Student: The target is a DUF2922 family protein, or possibly one domain of it: MEKKTLQMVFTTQGGSTMTISVNDPKSNLTDNEVKSAMEELITLGVFTSSTGDPIAKKSAQIITQTTQELSLA

The starting nanobody, numbered sequentially along its chain, is: EVQLVESGGGVVQPGGSLRLSCVASRIRLLHSVNAWYRQTPGNQRDWLATINNDGKISYADSVKGRFTVSRDNAKNTVYLQMNSLRPEDTALYYCRDALRLYWGQGTLVTVSS

Tutor: Every structure and every effect on binding here is predicted by computer, not measured.

Student: What happens with L99I and L101N together in CDR3?

Tutor: The pair brings a large predicted loss. In the starting binder, Leu99 rests against the target's Val22, Leu41 and Phe47, and Leu101 against its Leu29 and Ala37. The variant cannot be placed reliably on the target. Disturbing two hydrophobic contact points may be too much, but neither mutation can be blamed separately.

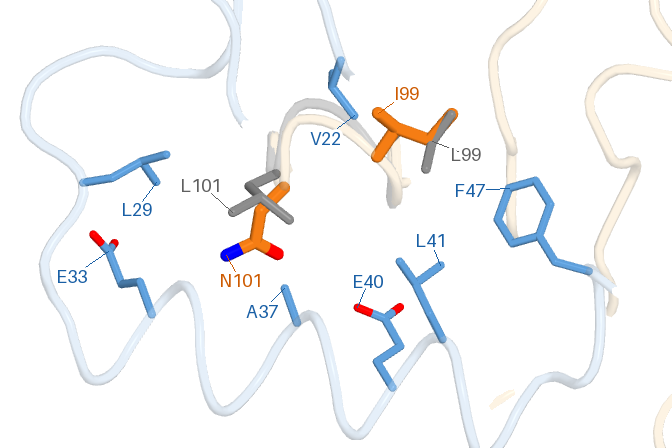
L99I and L101N overlaid on the earlier pose near target Val22, Leu29, Ala37, Leu41 and Phe47, with old side chains gray, new ones orange and target residues blue. These views use one predicted model apiece and draw its polar contacts as dashes; a bond that most other predictions lack is treated as absent in the text.

Student: What about R96P, also in CDR3?

Tutor: It is predicted to be very harmful. The binder's Arg96 forms a salt bridge with target Glu40, and with proline no dependable complex emerges. Proline removes the charge and constrains the backbone, and either could matter.

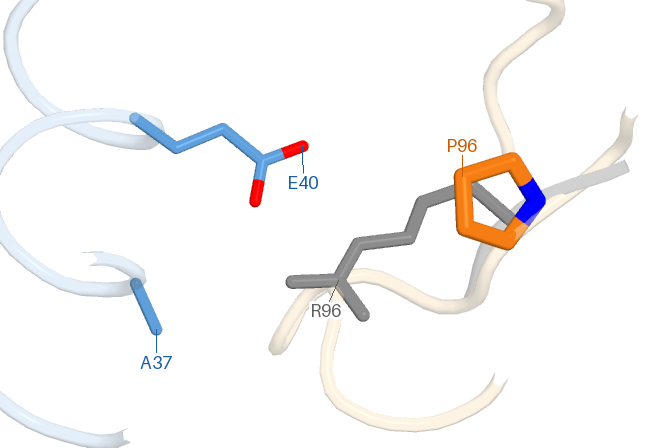
R96P overlaid on the earlier pose, beside target Ala37 and Glu40.

Student: And V33Y in CDR1?

Tutor: Predicted affinity falls sharply. The binder's Val33 touches the hydrophobic target residues Val46 and Phe47, while the tyrosine variant has no trustworthy binding position. The ring may be hard to accommodate in this particular design, though the contacts don't show why.

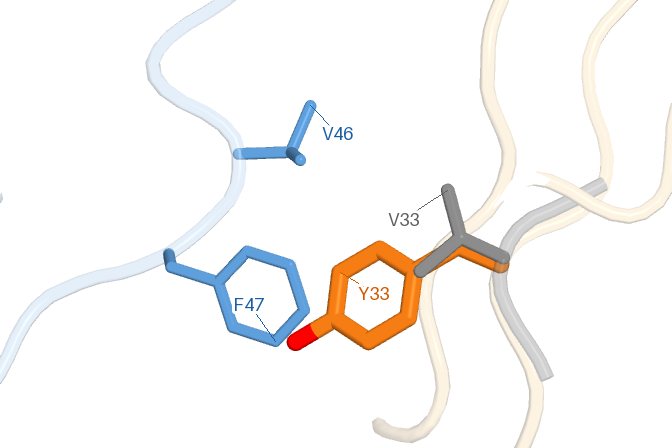
V33Y with target Val46 and Phe47.

Student: How does V33L fare?

Tutor: It is computed to be favorable and becomes the current lead. Leucine keeps the contacts with target Val46 and Phe47. Elsewhere, the binder's Leu99 gains target Ile20 and its Leu101 gains Glu33, while its Asn52 leaves Val46. The longer hydrophobic side chain may let the binder settle more snugly.

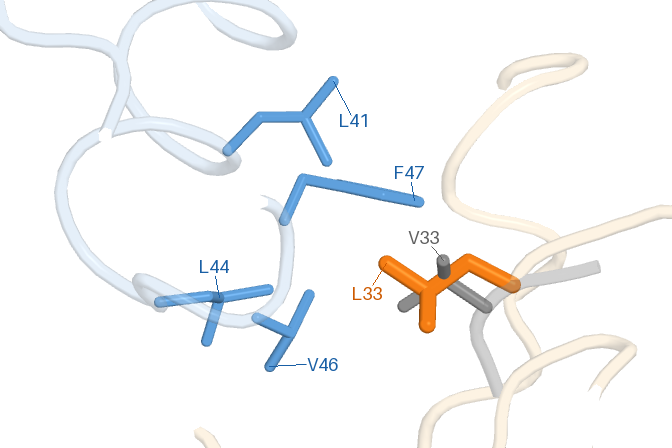
V33L among target Leu41, Leu44, Val46 and Phe47.

Student: What does L101N alone do to the current lead?

Tutor: It is predicted to be strongly harmful. The binder's Leu101 lies against target Leu29, Glu33, Val34 and Ala37, and with asparagine the placement becomes uncertain. A polar amide probably suits this largely nonpolar patch poorly.

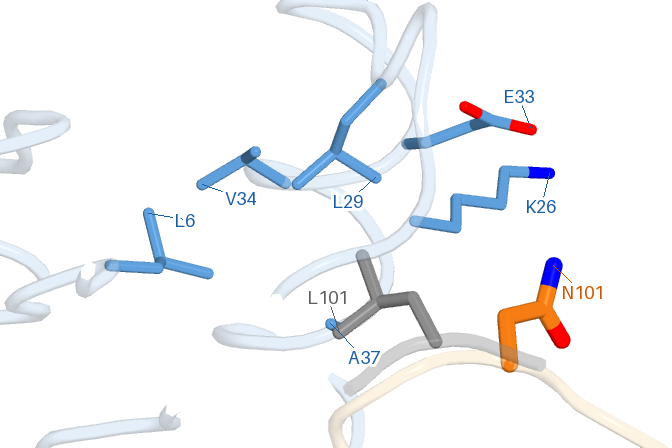
L101N near target Leu29, Glu33, Val34 and Ala37.

Student: What about S32D in CDR1?

Tutor: That is a large predicted loss. The binder's Ser32 has no consistent contact with the target, yet the aspartate variant yields no reliable complex, so the contacts don't explain it. The new charge might disturb the loop.

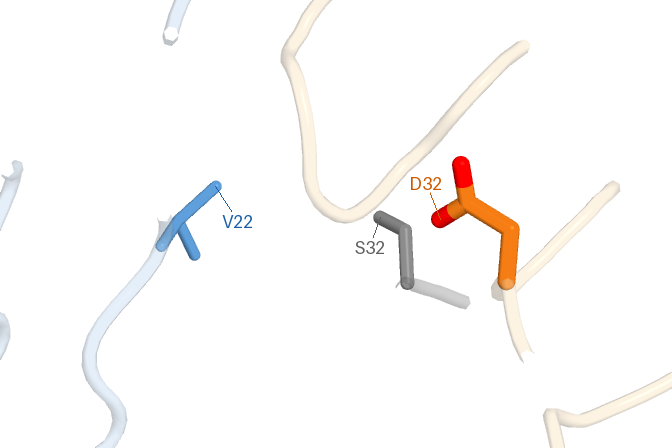
S32D with target Val22.

Student: And I27V, in the same loop?

Tutor: It is predicted to be harmless, with no real gain. The binder's Ile27 only grazes target Asp24, and valine makes fuller contact with it. That appears to count for little, and the current lead keeps isoleucine.

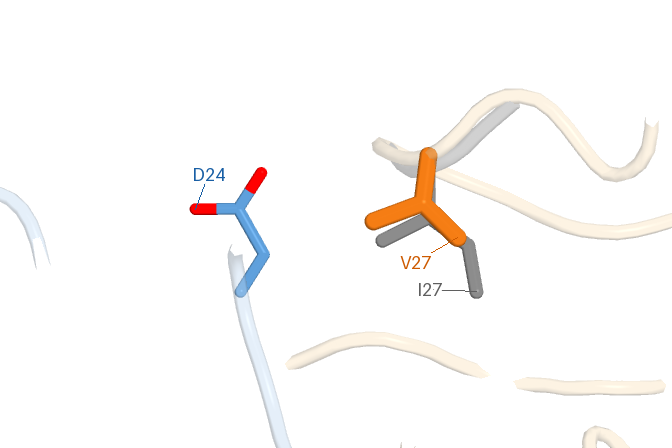
I27V beside target Asp24.

Student: What if L99I is paired with L101V?

Tutor: Predicted affinity drops steeply. In the current lead, Leu99 meets target Ile20, Val22, Leu41 and Phe47, while Leu101 covers the patch around Leu29 and Ala37. The variant has no convincing docked position. Both replacements are hydrophobic but branch next to the backbone, so shape may be the problem, at either position or both.

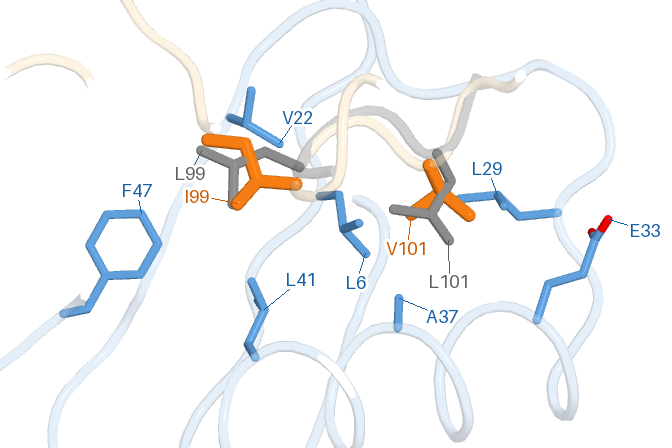
L99I and L101V near target Val22, Leu29, Ala37, Leu41 and Phe47.

Student: How about L101F?

Tutor: Predicted affinity is essentially unchanged, so the current lead stays. Phenylalanine keeps leucine's contacts and also reaches target Leu6 and Lys26. The binder's Asn52 and Lys56 gain hydrogen bonds to the backbone of target Val46 and Gly45, respectively, but its Arg96 loses the salt bridge with Glu40. These shifts may cancel out.

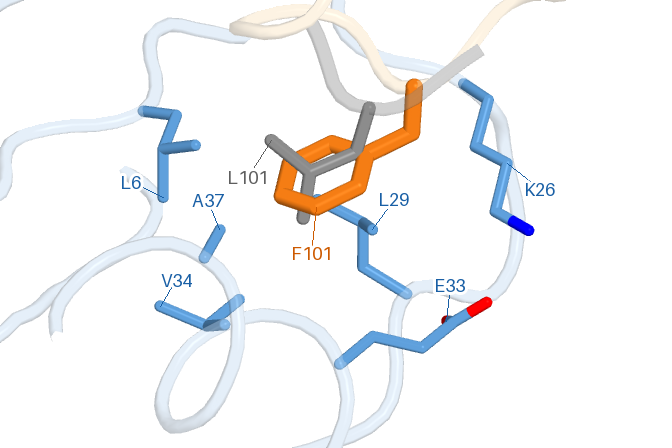
L101F among target Leu6, Lys26, Leu29, Glu33, Val34 and Ala37.

Student: And Y102W, next along CDR3?

Tutor: It is computed to be highly unfavorable. The binder's Tyr102 lies against target Pro25 and Lys26 and hydrogen-bonds to the Pro25 backbone. With tryptophan, the complex is no longer predicted with confidence. The bulkier ring, which lacks a hydroxyl, may not fit against this target loop.

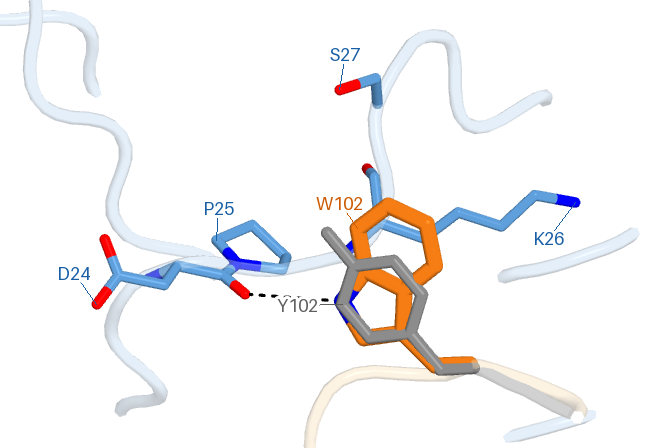
Y102W beside target Asp24, Pro25, Lys26 and Ser27.

Student: What does R96K do?

Tutor: It is predicted to be harmless, though no better, and is not carried forward. Lysine preserves the salt bridge with target Glu40. The binder's Asn52 gains contacts with target Val46 and Phe47, and its Leu101 loses Val34. Either positive side chain seems to serve here.

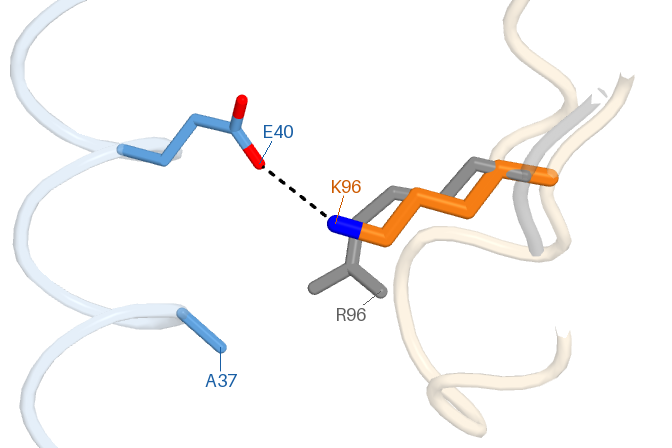
R96K with target Ala37 and Glu40.

Student: What about A98M together with L101F, both in CDR3?

Tutor: This is a predicted gain, and the variant becomes the current lead. The binder's Ala98 only brushes target Glu40 and Leu41, whereas methionine is long enough to lie against Glu40. Phe101 again adds target Leu6 and Lys26, while the binder's Leu99 loses Leu41. Since L101F alone makes little difference, the benefit likely comes from methionine or from the combination. A98M is not tested alone.

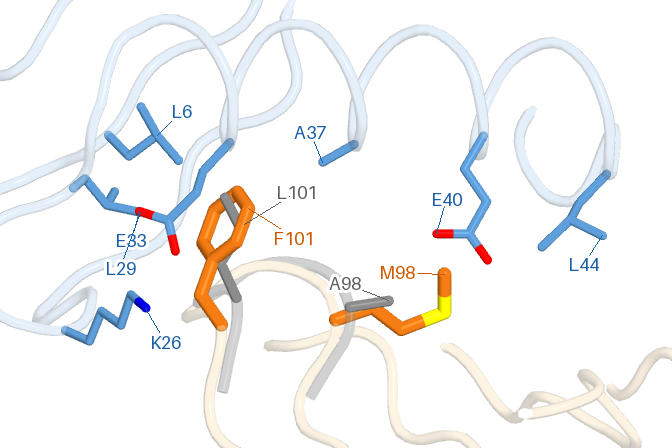
A98M and L101F near target Leu6, Lys26, Leu29, Ala37 and Glu40.

Student: How does R100Y, between those two, turn out?

Tutor: Predicted affinity falls a long way. The binder's Arg100 runs along target Val22, Asp24 and Pro25, hydrogen-bonds to the Asn23 backbone, and makes a backbone-to-backbone hydrogen bond with Lys26. The tyrosine variant finds no reliable placement. A rigid, neutral ring probably cannot follow this stretch as flexible, positive arginine does.

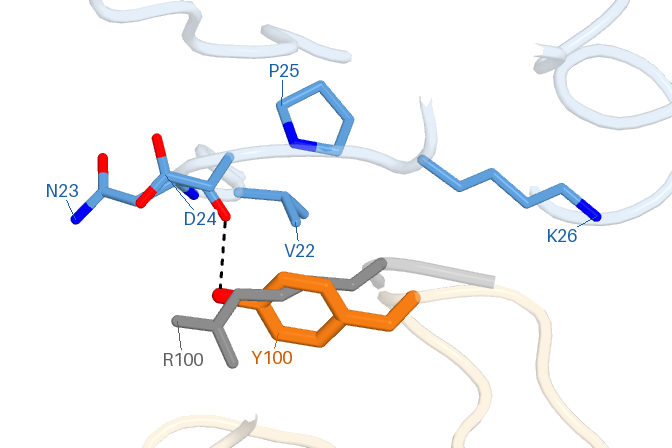
R100Y along target Val22, Asn23, Asp24, Pro25 and Lys26.

Student: And L99I by itself?

Tutor: It is predicted to be harmful. Isoleucine keeps leucine's contacts with target Ile20, Val22 and Phe47 and adds Met8. The binder's Asn52 and Tyr102 also gain hydrogen bonds to the target backbone, while its Phe101 loses Glu33. The contacts don't explain the decline, but all three variants with Ile99 fare worse, which suggests leucine's shape fits better.

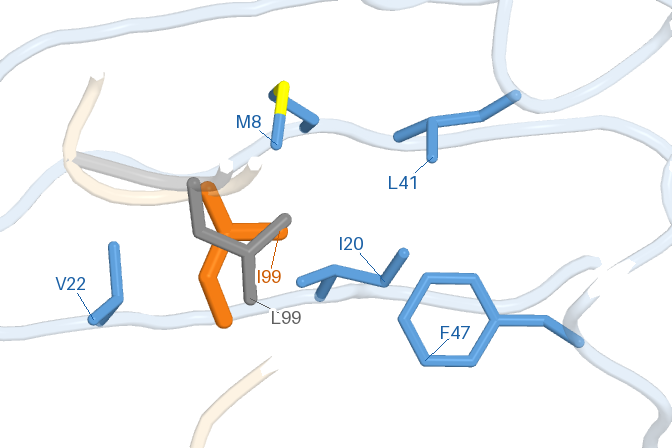
L99I among target Met8, Ile20, Val22, Leu41 and Phe47.

Student: What about F101W?

Tutor: The predicted loss is large. The binder's Phe101 nestles among target Leu6, Lys26, Leu29, Glu33, Val34 and Ala37, and tryptophan leaves the binding position unresolved. This site accepts leucine and phenylalanine, so the double ring probably exceeds the available room.

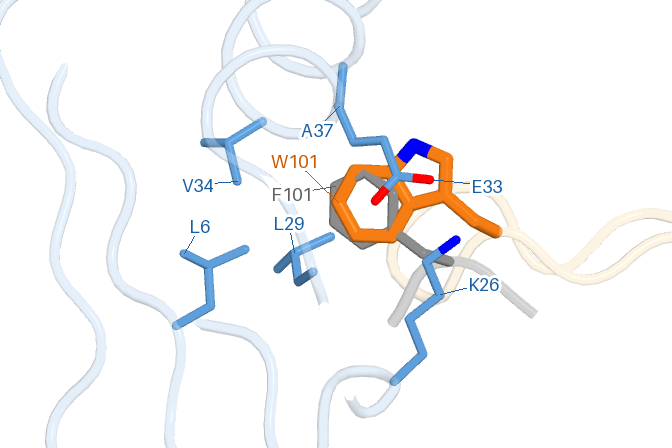
F101W among target Leu6, Lys26, Leu29, Glu33, Val34 and Ala37.

Student: What does L33Y do in CDR1?

Tutor: Predicted affinity rises, making this the current lead. Tyrosine retains target Val46 and Phe47 and extends to Leu41. In the binder's CDR2, Asn52 gains hydrogen bonds to target Thr48 and the Val46 backbone, and Asp54 meets Thr48. Meanwhile, the binder's Met98 loses target Glu40 and its Leu99 loses Phe47.

The same tyrosine is predicted to be very harmful in the starting design. The two tyrosine variants differ only by A98M and L101F, so those CDR3 mutations may shift the fit enough to accommodate the ring.

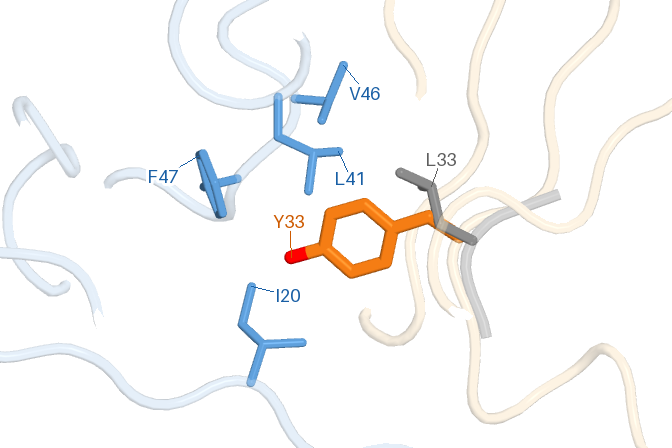
L33Y near target Ile20, Leu41, Val46 and Phe47.

Student: And H31Y in CDR1 combined with T50L in CDR2?

Tutor: Together they are computed to be unfavorable, and the current lead stands. The binder's residue 31 only skims target Val22 as either histidine or tyrosine, and its residue 50 touches Val46 as either threonine or leucine. The binder's Lys56 gains target Val46 and its Met98 regains Glu40. These contacts neither account for the loss nor single out one mutation.

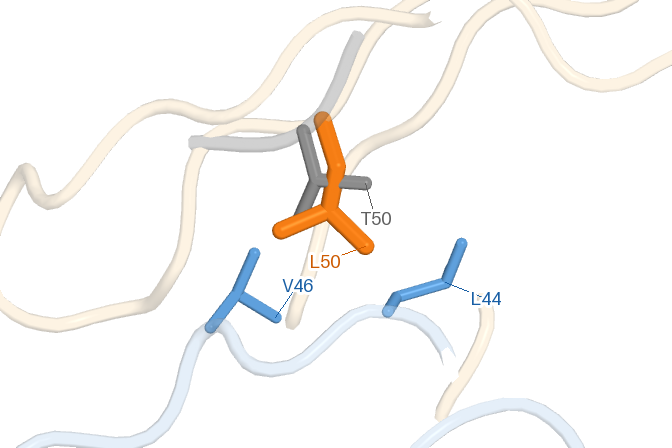
T50L beside target Leu44 and Val46.

Student: Which design is best overall?

Tutor: The current lead, which differs from the start by V33Y, A98M and L101F. It shows a large predicted gain over the start, and its interface is modelled with confidence. Its sequence is: EVQLVESGGGVVQPGGSLRLSCVASRIRLLHSYNAWYRQTPGNQRDWLATINNDGKISYADSVKGRFTVSRDNAKNTVYLQMNSLRPEDTALYYCRDMLRFYWGQGTLVTVSS

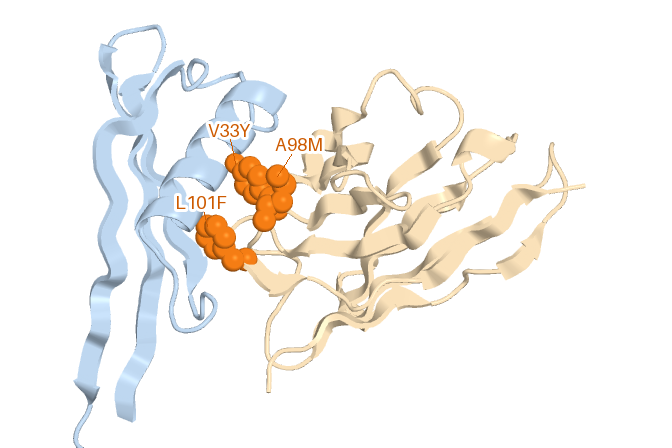
The final complex, with the target pale blue, the binder pale orange and the side chains that differ from the start as orange spheres.

Student: So what does this target want from a binder?

Tutor: The predictions favor closely fitted hydrophobic side chains in CDR3, supported by polar contacts. On the binder, that means Met98 against target Leu41, Leu99 against Ile20 and Val22, and Phe101 in the patch around Leu6, Leu29, Val34 and Ala37. They favor keeping Arg100 and Tyr102 along the target's stretch from Val22 to Lys26, and arginine or lysine at binder position 96, facing Glu40.

Against target Val46 and Phe47, binder position 33 does better with leucine than valine, and better still with tyrosine when Met98 and Phe101 are present. In the final model, the binder's Asn52, Asp54 and Lys56 hydrogen-bond to the target's Gly45 to Thr48 loop, while framework Tyr37 and Trp47 meet target Glu40 and Leu44. None of those five is tested by mutation.

The predictions disfavor aspartate at binder position 32, proline at 96, isoleucine at 99, tyrosine at 100, asparagine or tryptophan at 101, tryptophan at 102, and H31Y paired with T50L. Extra contacts alone do not ensure a predicted gain, and a side chain's value can depend on the rest of the binder.